Side-chain replacements in a minibinder against a Pleosporales ankyrin

The target is an ankyrin protein from the fungal order Pleosporales, possibly a single domain of it. Its site combines an exposed, partly hydrophobic loop, the helical residues that follow, and several arginines.

Target sequence: MAQASPANGSDQPVQRSPLITEPLSNHPVETMLAACRAAIANGEDVNALDTLPHVGHNAGRPLDACLRQTHMPGKKSIVENLPVIELLVEHGADPRLFSRSVGVTGIPIVLARRYAVDEEEKEEHRAFWKHLLGLFEEAVVRIDAKKKVETEGDG

The starting binder has 92 residues: MIPPELAELLRLIAELPPEIQAEGRNAPEPPGPDEDRALQRFAGVDPEKDPEEFARLVVIIGEAIARGVIPADPGELRYLARFLRRYLRRQR

The predicted pose of the binder on its target:
Amino acid sequence: MAQASPANGSDQPVQRSPLITEPLSNHPVETMLAACRAAIANGEDVNALDTLPHVGHNAGRPLDACLRQTHMPGKKSIVENLPVIELLVEHGADPRLFSRSVGVTGIPIVLARRYAVDEEEKEEHRAFWKHLLGLFEEAVVRIDAKKKVETEGDG
Amino acid sequence: MIPPELAELLRLIAELPPEIQAEGRNAPEPPGPDEDRALQRFAGVDPEKDPEEFARLVVIIGEAIARGVIPADPGELRYLARFLRRYLRRQR
């Protein structure tokens, strides 16, 4: 496998997806979007797990990477990733998927539910999380509707 | 030593109806795929739309956290406890 092909004596696996690395970067939003769009056009799975083997360094899935820096000092604001979040859910990123790199409430839709009602958050941040929750709920409906059409006959 | 947030969550779980508390026996045991499946189920339930099912899942997840199978930070534990306080209050 290209990312987990035979070990060559390095801890560095194959190249990580832009869908993971761009949300974690400090690149301008237009640069992040261009790279993510190219990765999607190249057939990369918007739901694929990060390939780094060490759980402490693994970012989970692309949506997890977009949300990972919510509480980290010195990291870019999660608001700056909103256009990438929108792109990912547009292309089928499922906000319910678990990865071991996040905690019990770190699953994207669970995290949004948590912060949308968190009275300790600033009102501006709660509004942002309510917005994300809406995006995620719509994504779930769309994913489930598409799945239902595919199983009930696709004439 | 039990973190205070976890102790509070476990106290609230103990106040739930016995049939909901019994869900703790469905907590995943390490190592295995049942942890992922439990968390996937947890993500699929909106606490506002199906609070009883969410409470069942909180018991399952809470037991897994207590056993050290699933990590959780204090903010996550406080969120789960806050849900259970609301759930218990509304039950009556």

The binder's third helix lays Leu39, Phe42 and Ala43 against target Phe98, Val104, Ile107 and Val110, while its fifth meets target Thr105 and Arg114. All structures and binding outcomes here are computed, not measured. Each candidate is built on the baseline, the best design so far, and replacements always concern binder residues.

The first candidate changes glutamine 40 to leucine and isoleucine 70 to lysine. Gln40 grazes target Arg96 and Leu97, and Ile70 rests on Val104. Grafting the pair onto the baseline greatly loosens its predicted grip. No reliable binding mode emerges; lysine may be unwelcome beside a hydrophobic valine, but either replacement could be responsible.

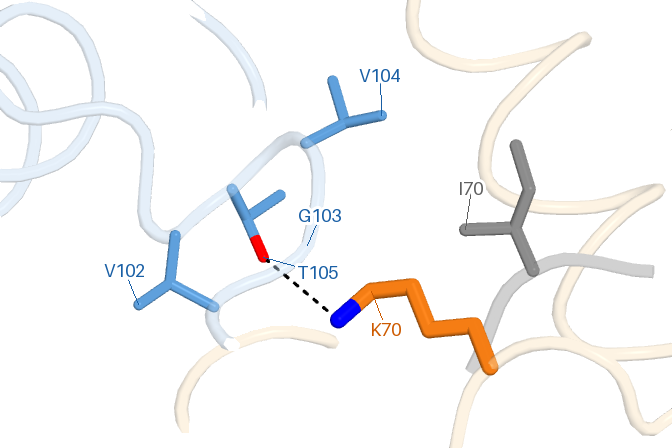
Isoleucine 70 to lysine near target Val104, with the old side chain gray, the new one orange and target residues blue. These views use one predicted model apiece and draw its polar contacts as dashes; the discussion ignores those that don't recur across predictions.

Next comes glutamate 76 to aspartate. Glu76 lies against target Gly103, Val104 and Thr105, hydrogen-bonding to the threonine, including its backbone. In predicted binding, the variant is improved, and it becomes the baseline. Asp76 keeps those hydrogen bonds and adds one to the Val104 backbone, although binder Ile61 slips off Val104. The shorter arm probably places the carboxylate better against the backbone amides.

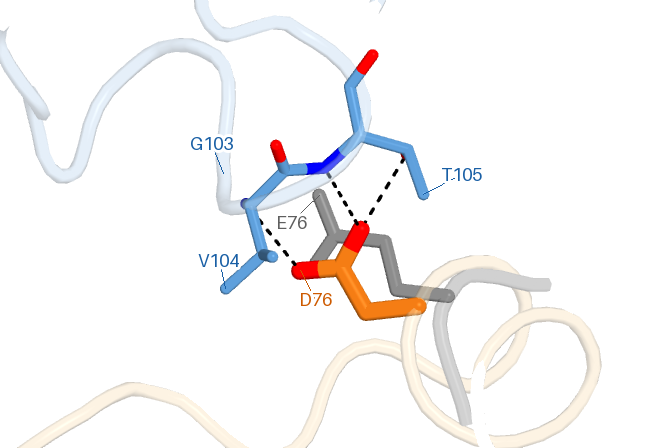
Glutamate 76 to aspartate beside target Gly103, Val104 and Thr105.

Ile70 now only brushes target Val104. When isoleucine 70 to proline is introduced, the modelled complex is much weaker. Pro70 touches both Phe98 and Val104, but binder Asp76 loses its hydrogen bond to the Thr105 backbone. The rigid ring may reshape the binder's loop at the expense of that anchor.

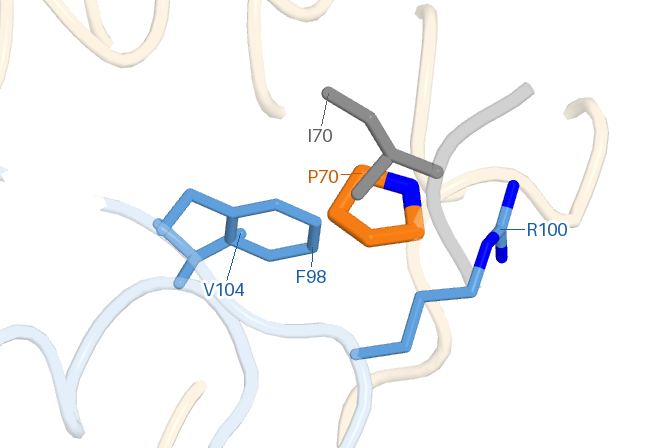
Isoleucine 70 to proline near target Phe98, Arg100 and Val104.

Glutamine 40 to glutamate is then paired with alanine 43 to tryptophan. Here Gln40 hydrogen-bonds to target Asp94 and leans on Arg96; Ala43 nestles against Arg96 and Ile107, its backbone bonded to Arg113. According to the structural model, the pair sharply decreases binding. The binder finds no convincing placement. An indole may overfill the alanine's space, and glutamate could repel Asp94.

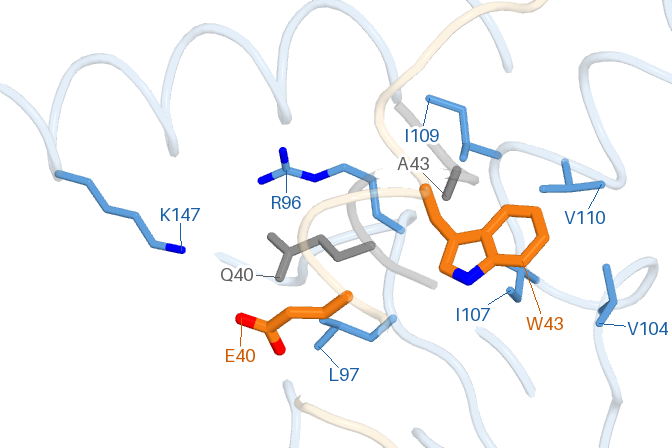
Alanine 43 to tryptophan and glutamine 40 to glutamate around target Arg96 and Ile107.

Another candidate combines alanine 43 to tryptophan with leucine 39 to valine, shortening a side chain that rests on target Phe98. In the predictions, this appears to compromise binding severely, and docking is again uncertain. The shared tryptophan makes crowding a reasonable suspicion, though it is never tested alone.

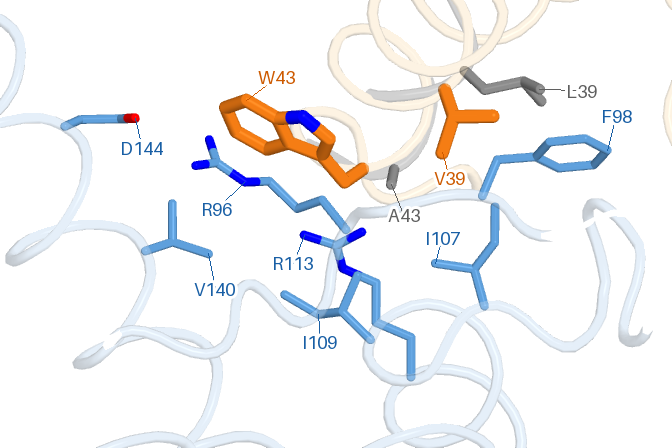
Alanine 43 to tryptophan and leucine 39 to valine near target Arg96, Phe98 and Ile107.

Gly44 sits at the fringe of target Arg96 and Arg113. Glycine 44 to glutamate yields a binder expected to grip less firmly than the baseline. Glu44 merely skims Arg113, forming no salt bridge, and binder Asp76 loses its bond to the Thr105 backbone. The added charge seems to earn nothing to offset that loss.

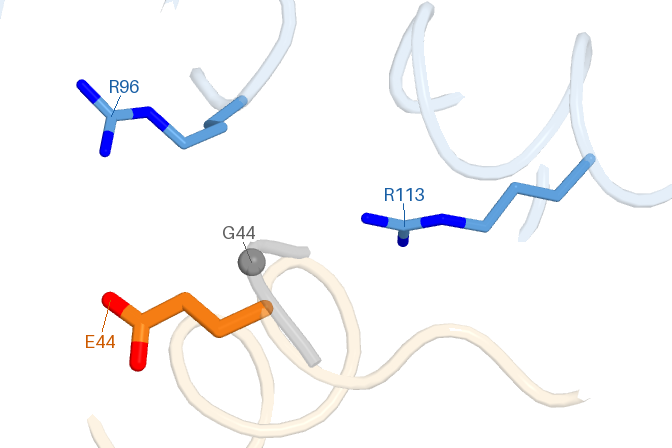
Glycine 44 to glutamate near target Arg96 and Arg113.

Isoleucine 70 to leucine rebranches the side chain at the edge of target Val104. Grafting it onto the baseline leaves the predicted grip about unchanged, and it is not kept. Leu70 settles on Phe98 while binder Asp76 retains its hydrogen bonds, suggesting that a similar, flexible hydrophobe is tolerated.

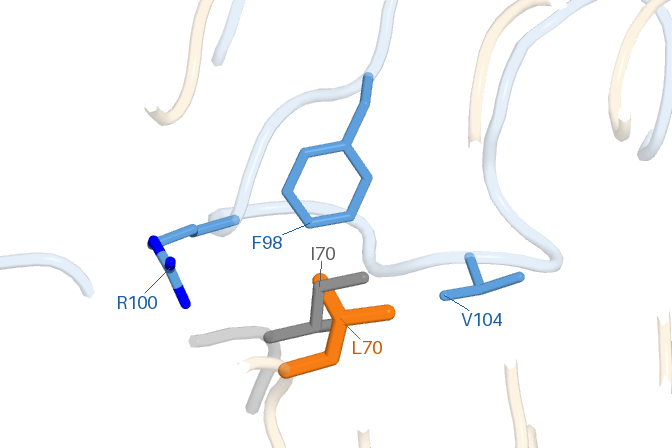
Isoleucine 70 to leucine near target Phe98, Arg100 and Val104.

Aspartate 46 to valine and tyrosine 79 to threonine come together. Asp46 lies against target Arg113, and Tyr79 covers Thr105 and Arg114. In computed binding, the variant is badly impaired. It has no dependable orientation, perhaps because one replacement removes an acid beside an arginine and the other shortens the reach to the target.

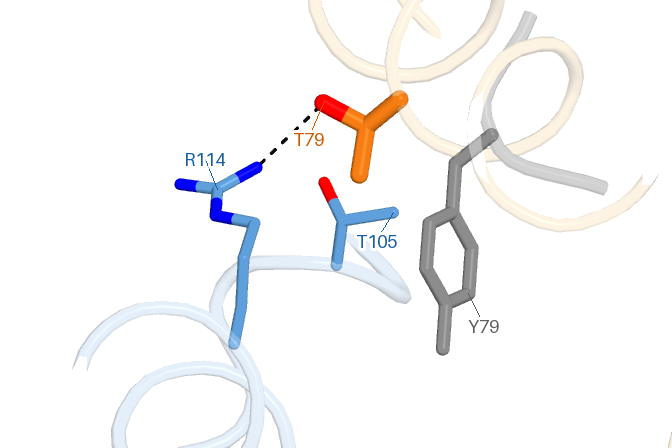
Tyrosine 79 to threonine near target Thr105 and Arg114.

Glutamine 40 to leucine returns with alanine 43 to proline, altering the residues that meet target Asp94, Arg96, Ile107 and Arg113. When both are introduced, the predicted complex is far weaker, with no clear binding geometry. Proline could distort the helix, and leucine cannot hydrogen-bond to Asp94; their effects cannot be separated.

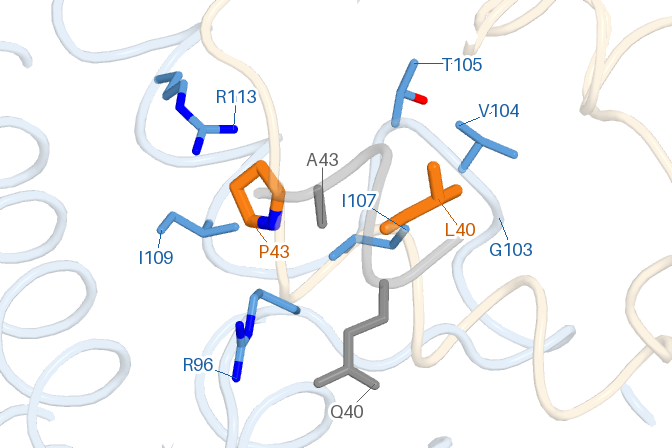
Alanine 43 to proline and glutamine 40 to leucine near target Arg96, Ile107 and Arg113.

Glycine 44 to glutamate, bordering target Arg96 and Arg113, is now joined by tyrosine 79 to arginine, over Thr105 and Arg114. According to the structural model, this increases binding, and both enter the baseline. Glu44 forms a salt bridge with Arg96 and a backbone hydrogen bond to Arg113. Arg79 hydrogen-bonds to Thr105, while binder Pro71 and Leu80 gain contact with Phe98 and Thr105, respectively. These gains apparently outweigh like charges, Glu44 near target Asp144 and Arg79 near Arg114. Since Glu44 alone was unfavorable, Arg79 may help seat the binder so that the bridge can form.

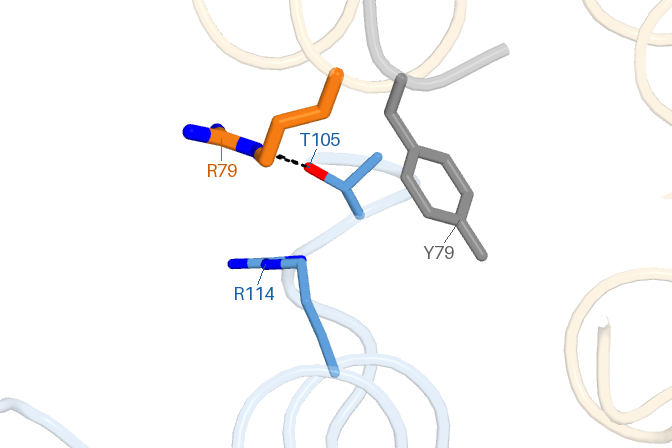
Tyrosine 79 to arginine beside target Thr105 and Arg114.

Glutamate 44 to asparagine and aspartate 76 to tyrosine alter the partners of target Arg96 and the Gly103 to Thr105 stretch. In the predictions, they appear to compromise binding heavily. No credible arrangement remains, plausibly because the salt bridge and the compact hydrogen-bonding anchor go at once.

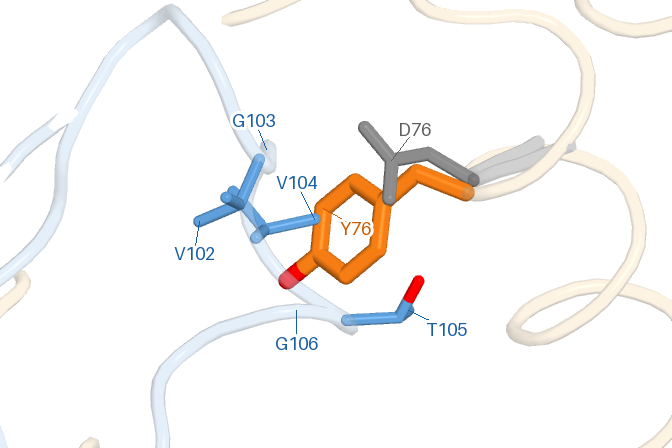
Aspartate 76 to tyrosine beside target Gly103, Val104 and Thr105.

Gln40 now lacks a lasting target contact, while Asp76 still holds Thr105. Glutamine 40 to arginine with aspartate 76 to glutamate yields a binder expected to grip far less firmly. Its placement is unresolved. Glu76 was compatible with docking at the start, so repulsion between Arg40 and target Arg96 may contribute.

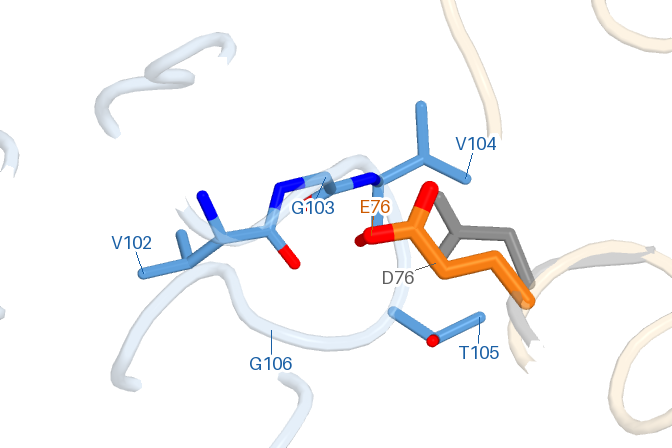
Aspartate 76 to glutamate beside target Gly103, Val104 and Thr105.

Glutamine 40 to tryptophan tests that unengaged position alone. Grafting it onto the baseline greatly loosens the modelled grip. Trp40 does reach target Arg96, so the contacts do not explain the loss, though its bulk might disturb an arginine that also serves binder Ala43 and Glu44.

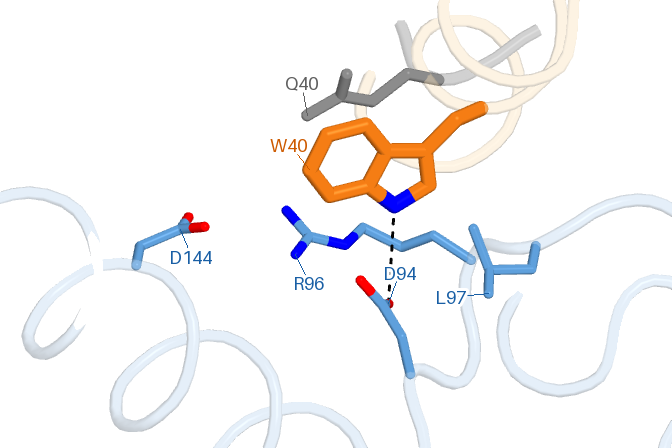
Glutamine 40 to tryptophan near target Asp94, Arg96 and Leu97.

Glutamate 35 to valine accompanies valine 45 to threonine. Glu35 has by now lost its original salt bridge to target Arg100, and Val45 just grazes Arg113. In predicted binding, the variant is improved, and both replacements are carried forward. Val35 makes no persistent contact and Thr45 stays marginal, so the contacts offer no explanation, and neither can be credited alone.

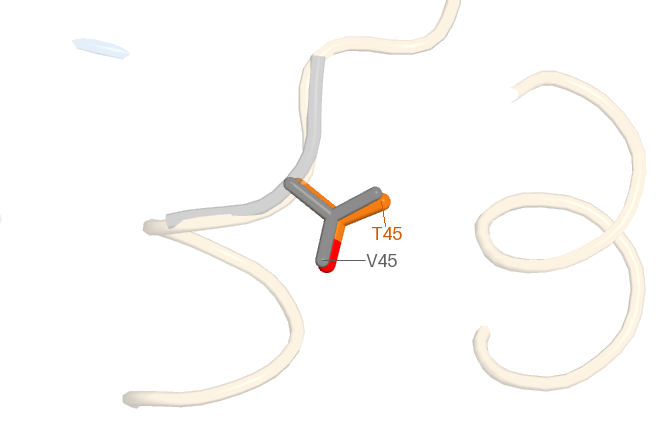
Valine 45 to threonine, with no target residue close enough to draw.

Pro71 rests against target Phe98 and Arg100. When proline 71 to lysine is introduced, the computed complex is much weaker. Lys71 loses that packing and brings a positive charge near Arg100, and both effects probably hurt.

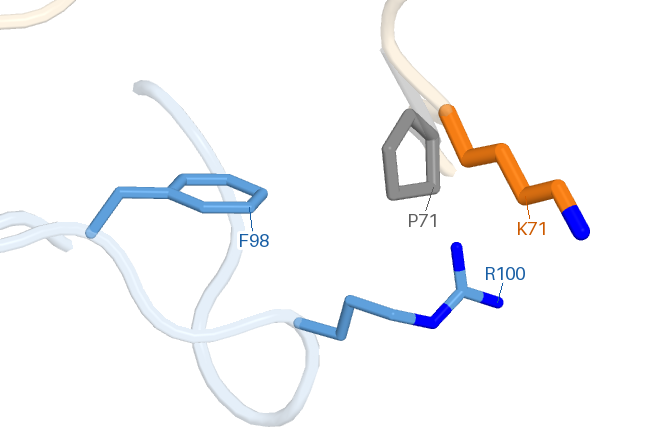
Proline 71 to lysine near target Phe98 and Arg100.

Isoleucine 61 to arginine changes a fourth-helix residue only lightly touching target Val104. According to the structural model, it drastically decreases binding. No trustworthy complex forms; a long, charged side chain may suit neither this hydrophobic patch nor the binder's own packing.

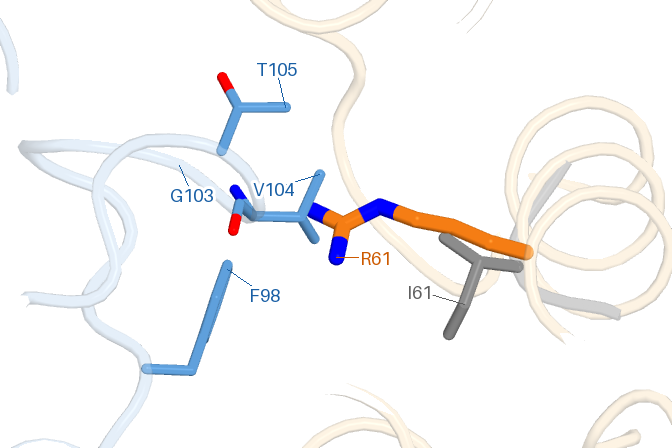
Isoleucine 61 to arginine near target Phe98 and Val104.

The best design therefore carries Val35, Glu44, Thr45, Asp76 and Arg79. Its interface is confidently modelled, and its predicted binding is far better than at the start.

Final sequence: MIPPELAELLRLIAELPPEIQAEGRNAPEPPGPDVDRALQRFAETDPEKDPEEFARLVVIIGEAIARGVIPADPGDLRRLARFLRRYLRRQR

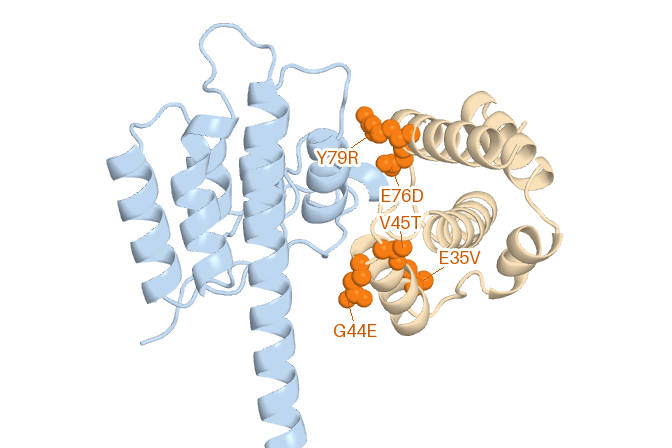
The final complex, with the target pale blue, the binder pale orange and side chains differing from the start as orange spheres.

Against this target, the predictions favor nonpolar side chains over Phe98, Val104, Ile107 and Val110, supplied by binder Leu39, Phe42, a small Ala43 and Pro71, with isoleucine or leucine at 70. Around these, they favor a short acid at 76 hydrogen-bonding to target Thr105, and Arg79 reaching the same threonine in combination with Glu44 bridging to target Arg96. Binder Leu80 also covers Thr105, and Asp46 lies against Arg113. They disfavor positive charge at binder positions 61 and 71, proline at 70, tryptophan at 40 and, on evidence from paired replacements only, bulk or proline at 43.